Designing a minibinder for a halobacterial zinc finger protein

The target is a zinc finger Ogr/Delta-type domain-containing protein from Halobacteria, possibly a single domain of it. Its binding site combines strands, a helix and nearby loops.

Target sequence: MITFKKHDTATCPDCGALLVYGTKEEASSWKVYYECNERCGWEQMTGRVPLSAVDHRDDVDDRAREMGDQWAGP

Starting binder, 76 residues: NPLKKKIKKEIFKIENKFYDMVDEIIKNGGSLSFLSKSIVEAFAKYAEEGLKNPSEEALEKLEKIHEELIKLKKLQ

This is the structural model for those sequences.
Amino acid sequence: MITFKKHDTATCPDCGALLVYGTKEEASSWKVYYECNERCGWEQMTGRVPLSAVDHRDDVDDRAREMGDQWAGP
Amino acid sequence: NPLKKKIKKEIFKIENKFYDMVDEIIKNGGSLSFLSKSIVEAFAKYAEEGLKNPSEEALEKLEKIHEELIKLKKLQ
Repeated sequence: MITFKKHDTATCPDCGALLVYGTKEEASSWKVYYECNERCGWEQMTGRVPLSAVDHRDDVDDRAREMGDQWAGP
Repeated sequence: NPLKKKIKKEIFKIENKFYDMVDEIIKNGGSLSFLSKSIVEAFAKYAEEGLKNPSEEALEKLEKIHEELIKLKKLQ
């Protein structure tokens, strides 16, 4: 089950709404999904956090927020 | 820096492709072989370094490591 969280700073490149992201643990990594909070039609992007980079669950959220900033518009 | 942002986006894209393949290997075989595990560890190391210092060289390294996993998958 994926629970989406608000991104603190990253905004949708199409409409400017804040992004939300969800995380899901997979066999070798955490998969990160991004969506526009307003569901404007922006294509969901994905990222990965390798299990070797995660000492604590909060590390996944920190990496997901950093990655979200790279997908965000100006 | 728009160039660094562009390179980081490419690193994230190849990272996603790489781990999709790793997950597929695990799903079909139930575990990674020792050799595939070494490649996954190398990828994770160079991806982390490349995200901190984005460059075309960092991206090329990740692409080559991804190709090595493709080769090993074909041997299995």

On the target, the strands supply Met45, Thr46, Arg48 and Pro50, the helix Met67, Gln70 and Trp71, and a loop Glu26 through Ser28. The starting binder lays its first helix across them.

All structures and outcomes here are computed, and none has been checked by experiment. Each mutant is made from and compared with the running best, initially the starting binder. Residues belong to the binder unless marked as the target's.

1. What happens with threonine in place of Asn16, glutamate in place of Asp20 and histidine in place of Asp23? Prediction: The mutant ranks lower. All three original residues bond to target Arg48, the aspartates through salt bridges. Disturbing this network is a plausible cause, but no reliable pose emerges and no single edit can be blamed.

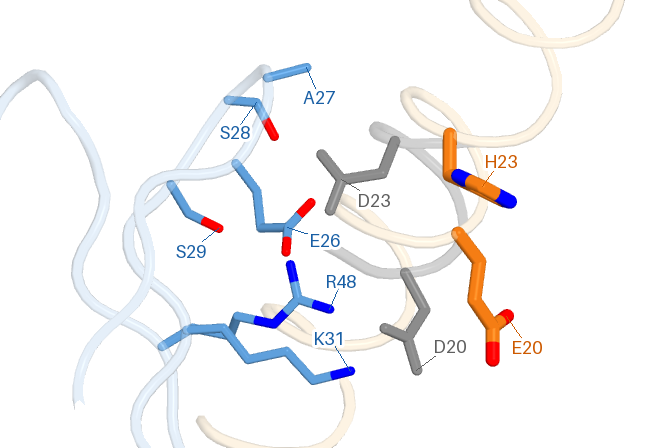
His23 and Glu20, laid onto the earlier pose near target Ser28 and Arg48, with old side chains gray, new ones orange and target residues blue. Throughout, dashed lines are the polar contacts of just the one model drawn; only those that persist from model to model count as bonds in the text.

2. What about methionine in place of Phe12 and glutamine in place of Glu15? Prediction: It ranks higher and becomes the running best. Met12 keeps target Met67 and Trp71 and trades target Gln70 for Tyr34, Met45 and Gly47, perhaps because a flexible chain fits between helix and strands. Gln15 adds a hydrogen bond to the target's Arg48 backbone. Either edit could be responsible.

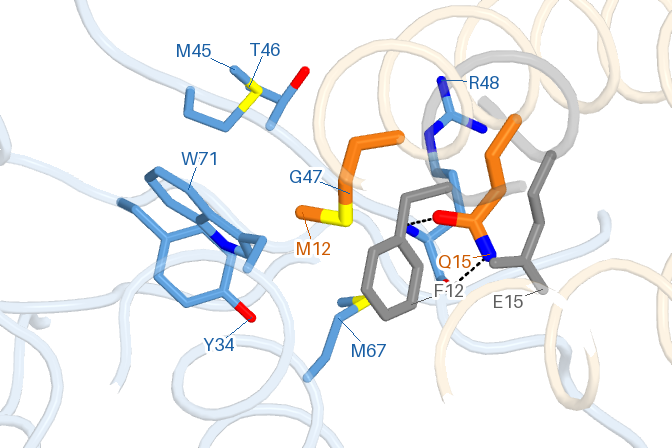
Methionine in place of Phe12 and glutamine in place of Glu15, near target Met45, Arg48 and Trp71.

3. Does glutamate in place of Leu35 matter? Prediction: The rank is essentially unchanged, so the running best stays. Neither side chain at this second-helix position holds a contact with the target.

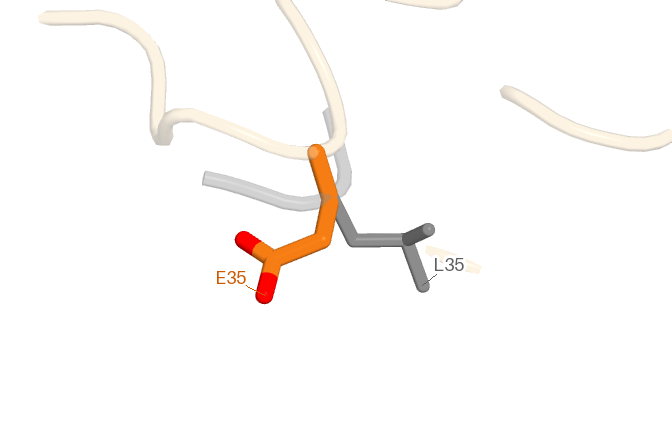
Glutamate in place of Leu35, with no target residue nearby.

4. How do arginine in place of Asn16 and phenylalanine in place of Leu51 fare? Prediction: This mutant ranks far lower. In the running best, Asn16 hydrogen-bonds to target Thr46 and Arg48, and Leu51, on the second helix, rests against target Met67. A long cation may suit that polar spot poorly, though the mutant's placement is too uncertain to tell.

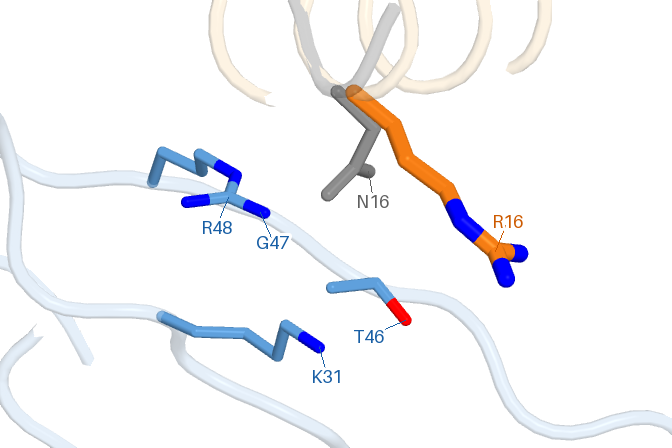
Arginine in place of Asn16, near target Thr46 and Arg48.

5. What does valine in place of Tyr19 do? Prediction: The design ranks far lower. Tyrosine's ring spans target Ser29, Arg48 and Pro50. Valine is probably too short to cover that surface, and the mutant finds no dependable pose.

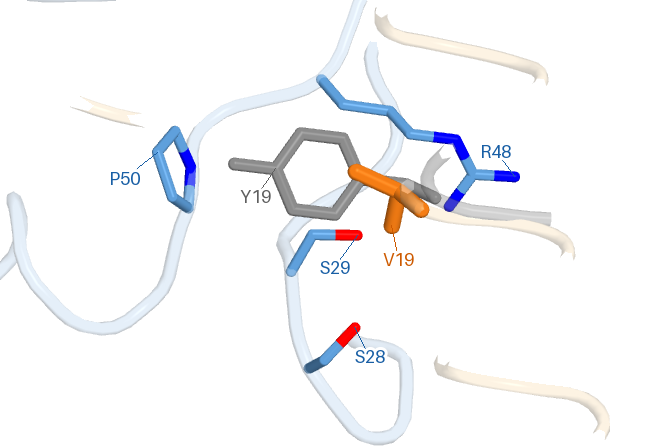
Valine in place of Tyr19, near target Ser29, Arg48 and Pro50.

6. And alanine in place of Val22? Prediction: It ranks higher, and the edit is kept. Valine presses against target Ser28, whereas alanine only grazes it and Tyr19 now reaches it. The smaller side chain may let the target's loop settle against the ring.

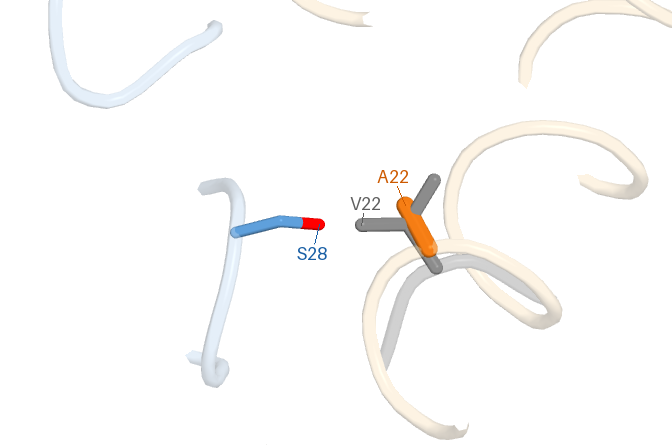
Alanine in place of Val22, beside target Ser28.

7. What follows from histidine in place of Asn16 and glutamate in place of Leu51? Prediction: The pair ranks far lower. His16 still bonds to target Arg48 and touches target Met45, but loses the hydrogen bonds to target Thr46. Glu51 exchanges packing against target Met67 for a salt bridge to target Arg63, which apparently cannot compensate.

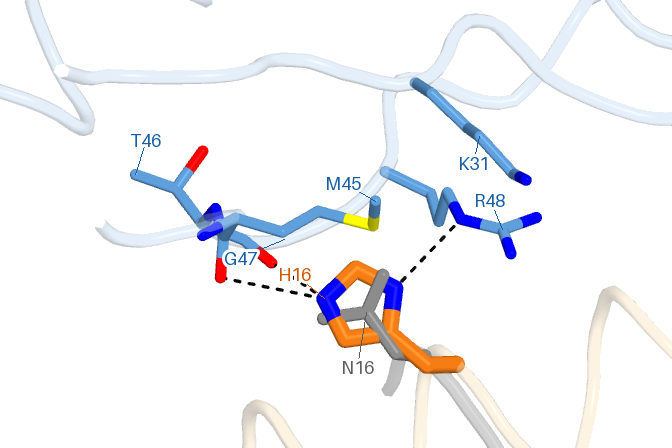
Histidine in place of Asn16, near target Met45, Thr46 and Arg48.

8. What about glutamate in place of Lys4 and valine in place of Lys8? Prediction: Together they rank lower. Val8 keeps contact with target Gln70 and Trp71 but lacks lysine's hydrogen bond, and Gln15 and Asn16 lose their bonds to the target backbone. Position 4 has no lasting contact either way, and the edits' shares are unresolved.

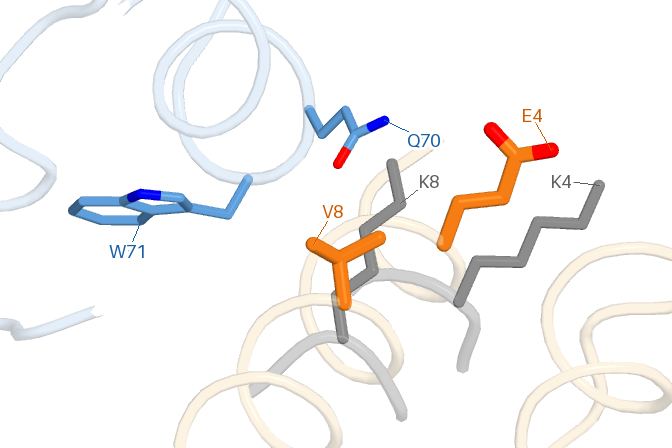
Valine in place of Lys8 and glutamate in place of Lys4, with target Gln70 and Trp71.

9. How do tyrosine in place of Asn16, tryptophan in place of Tyr19 and glutamine in place of Ala22 fare? Prediction: The mutant ranks far lower. The original residues meet target Thr46, Arg48 and Ser28, and every replacement is larger. Crowding is a reasonable guess, with no trustworthy pose to confirm it.

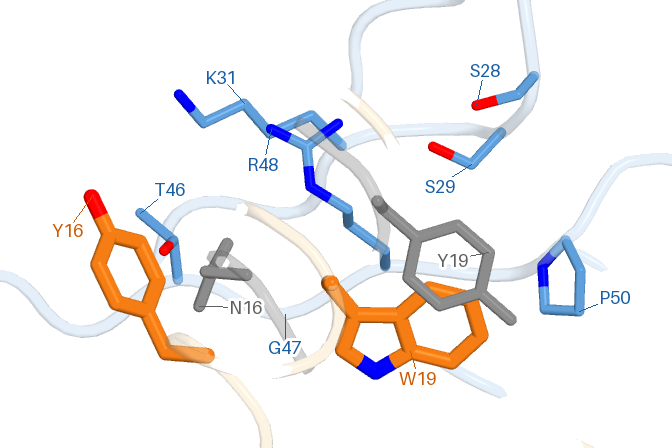
Tyrosine in place of Asn16 and tryptophan in place of Tyr19, near target Ser28, Thr46 and Arg48.

10. Does phenylalanine in place of His66 matter? Prediction: It ranks lower. Neither residue at this third-helix position steadily touches the target. Met12 loses target Met67 and Gln15 its bond to target Arg48, while other contacts form, so any effect seems indirect.

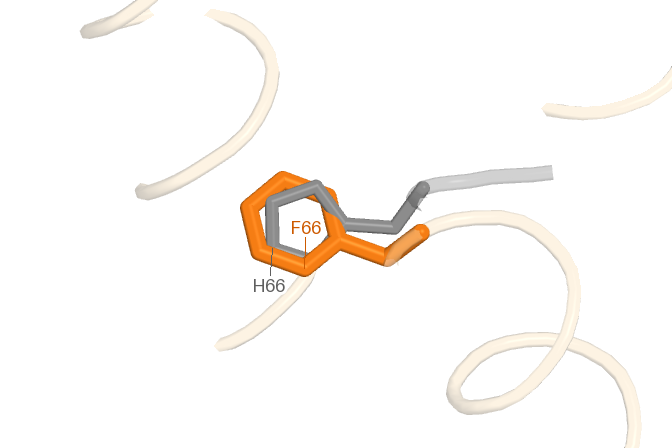
Phenylalanine in place of His66, with no target residue nearby.

11. What happens with valine in place of Lys8 and lysine in place of Glu10? Prediction: This pairing ranks higher, and both edits carry forward. Val8 again gives up a hydrogen bond while lying against target Gln70 and Trp71. Lys5 gains target Trp71 and Gly73, as it does in mutant 8. Position 10 stays off the interface, so the contrast with that mutant may reflect charge along the helix.

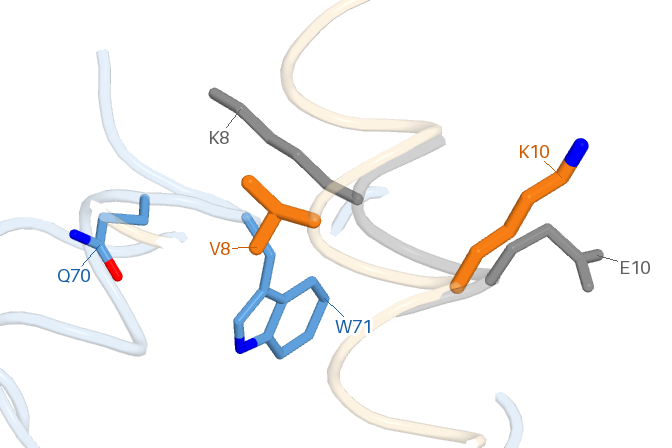
Valine in place of Lys8 and lysine in place of Glu10, with target Gln70 and Trp71.

12. What does asparagine in place of Asp20 do? Prediction: The design ranks lower. A salt bridge to target Arg48 becomes an ordinary hydrogen bond. The negative charge seems worth having, despite nearby target Glu26.

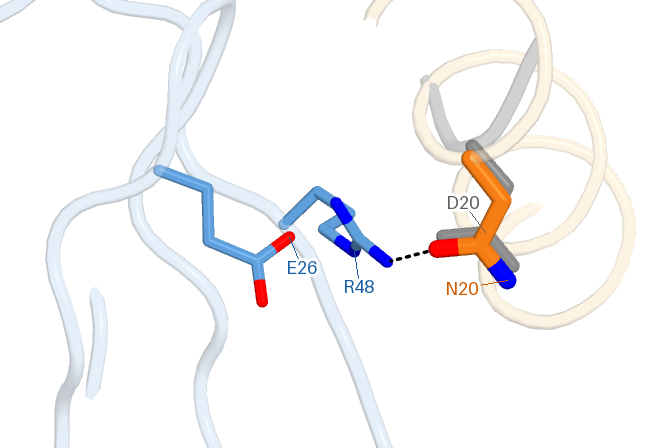
Asparagine in place of Asp20, near target Glu26 and Arg48.

13. And glutamate in place of Asp20 with alanine in place of Ile26? Prediction: This also ranks lower. Glu20 keeps the charge yet hardly meets target Arg48, suggesting that length matters too, and Asn16 loses a bond to target Thr46. Position 26 only brushes the target's loop before and after, but may contribute.

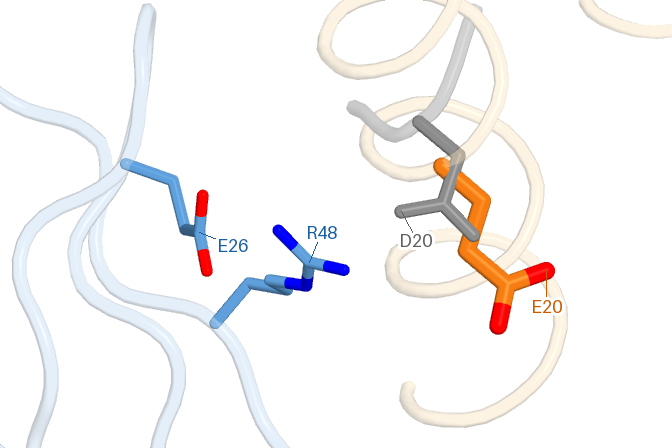
Glutamate in place of Asp20, near target Glu26 and Arg48.

14. What about phenylalanine in place of Met12 and isoleucine in place of Leu51? Prediction: The mutant ranks lower. Phe12 gains target Thr46 and Gly47 but loses target Tyr34, while Asn16 loses a bond to target Thr46. Ile51 packs against target Met67 and Gln70 instead of making a backbone hydrogen bond. The rigid ring may disturb Asn16, though neither edit is isolated.

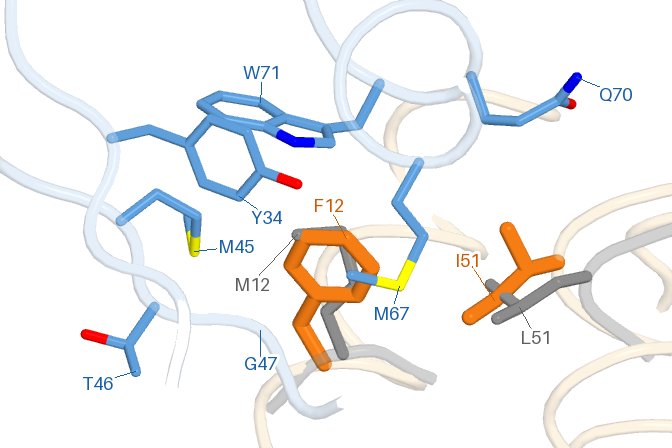
Phenylalanine in place of Met12 and isoleucine in place of Leu51, near target Tyr34, Thr46 and Met67.

15. What follows from glutamate in place of Lys5, aspartate in place of Ala22 and valine in place of Leu51? Prediction: These rank far lower. Position 5 leaves target Trp71 and Gly73 for target Pro13, Asp22 presses on target Ser28, and Val51 loses the backbone bond to target Gln70. Val8 and Lys9 also shed contacts, suggesting a shift away from the target's helix.

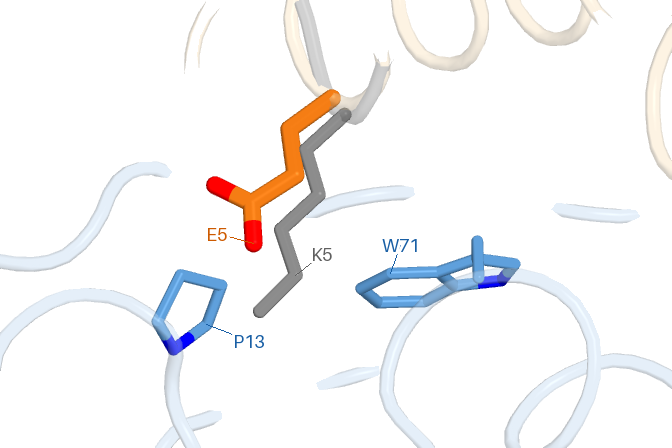
Glutamate in place of Lys5, with the old binder laid onto the new pose near target Pro13 and Trp71.

16. Does alanine in place of Ser36 matter? Prediction: It ranks higher and becomes the running best. Neither residue steadily contacts the target, although Glu48 takes over target Pro50 from Tyr19. Alanine's helical preference may steady the second helix; the contacts offer no clear explanation.

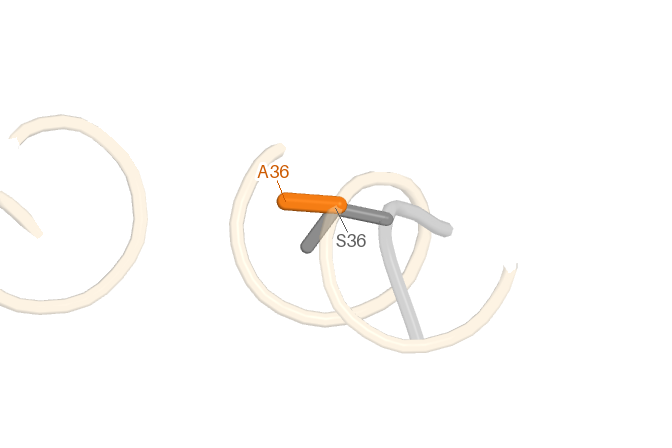
Alanine in place of Ser36, with no target residue nearby.

17. How do arginine in place of Lys5, tryptophan in place of Glu48 and tyrosine in place of Leu51 fare? Prediction: The trio ranks lower. Arg5 adds a bond to the target's Pro74 backbone, and Tyr51 bonds to the backbone of target Glu66 and Met67. Trp48 adds packing but forfeits a salt bridge to target Arg63. More contact does not ensure a higher rank.

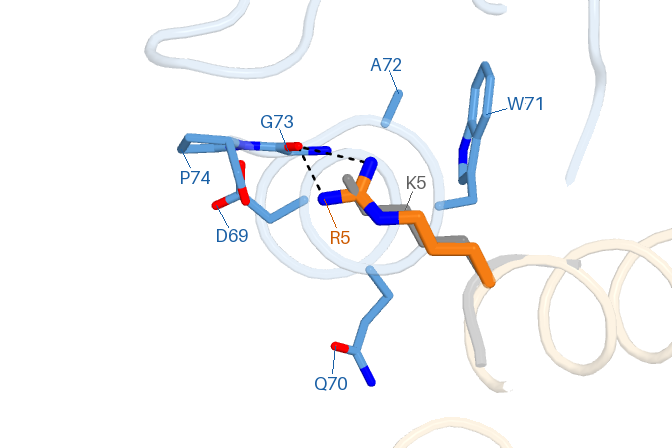
Arginine in place of Lys5, near target Trp71, Gly73 and Pro74.

18. What happens with lysine in place of both Leu51 and Glu57? Prediction: The mutant ranks far lower. Where leucine skims target Met67 and Gln70, Lys51 sits near target Arg63, a possible repulsion in this pose. Lys5 and Val8 lose target Trp71. Position 57, on the third helix, stays off the interface.

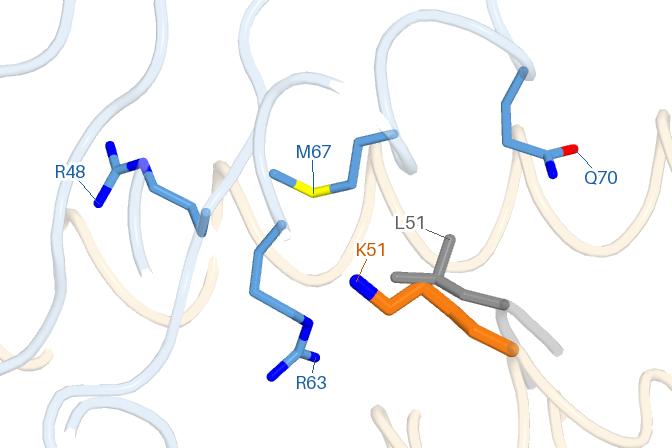
Lysine in place of Leu51, near target Arg63 and Met67.

19. What happens with glutamate in place of Lys4 plus lysine in place of both Leu51 and Glu57? Prediction: This mutant ranks higher, and all three edits are kept. Lys51 now bonds to the target's Arg48 backbone and lies against target Met67, while Glu48 loses its salt bridge to target Arg63. Only Glu4 separates this from mutant 18, so it makes the difference here. Having no steady target contact, it presumably acts indirectly, and mutant 8 shows that it does not guarantee a gain.

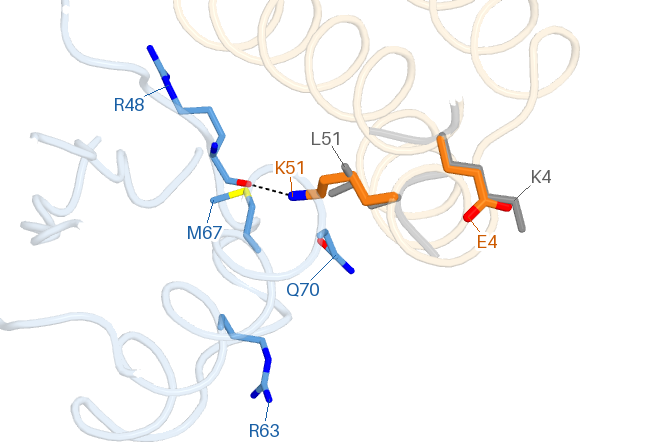
Lysine in place of Leu51 and glutamate in place of Lys4, with target Arg48, Arg63 and Met67.

Mutant 19 is the overall best, ranking far higher than the start with a confidently predicted interface.

Final sequence: NPLEKKIVKKIMKIQNKFYDMADEIIKNGGSLSFLAKSIVEAFAKYAEEGKKNPSEKALEKLEKIHEELIKLKKLQ

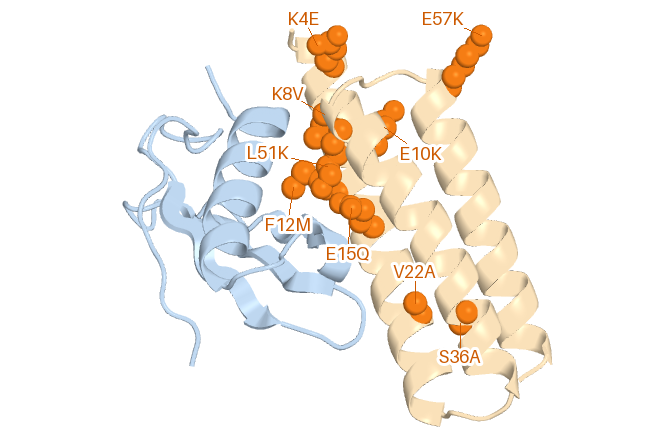
The final complex, with the target pale blue, the binder pale orange and side chains that differ from the start as orange spheres.

The predictions favor a first helix with nonpolar packing at one end and closely matched polar groups further along. Lys5, Val8 and Lys9 gather around target Trp71, and flexible Met12 reaches target Tyr34, Met45 and Met67. Around target Arg48, they favor amides at 15 and 16, tyrosine at 19 and a short acid at 20. Small Ala22 and hydrogen-bonding Asp23 suit the target's Ser28 loop. On the second helix, alanine is preferred at 36, Ala44 and Glu48 cover target Pro50, and Lys51 is favored only alongside Glu4.

They disfavor shrinking Tyr19 to valine and neutralizing Asp20. Every mutant replacing Asn16 or putting an aromatic ring at 51 also ranks lower, as does the one with an acid at 5, though each carries other edits. Charge edits away from the interface are best judged in combination.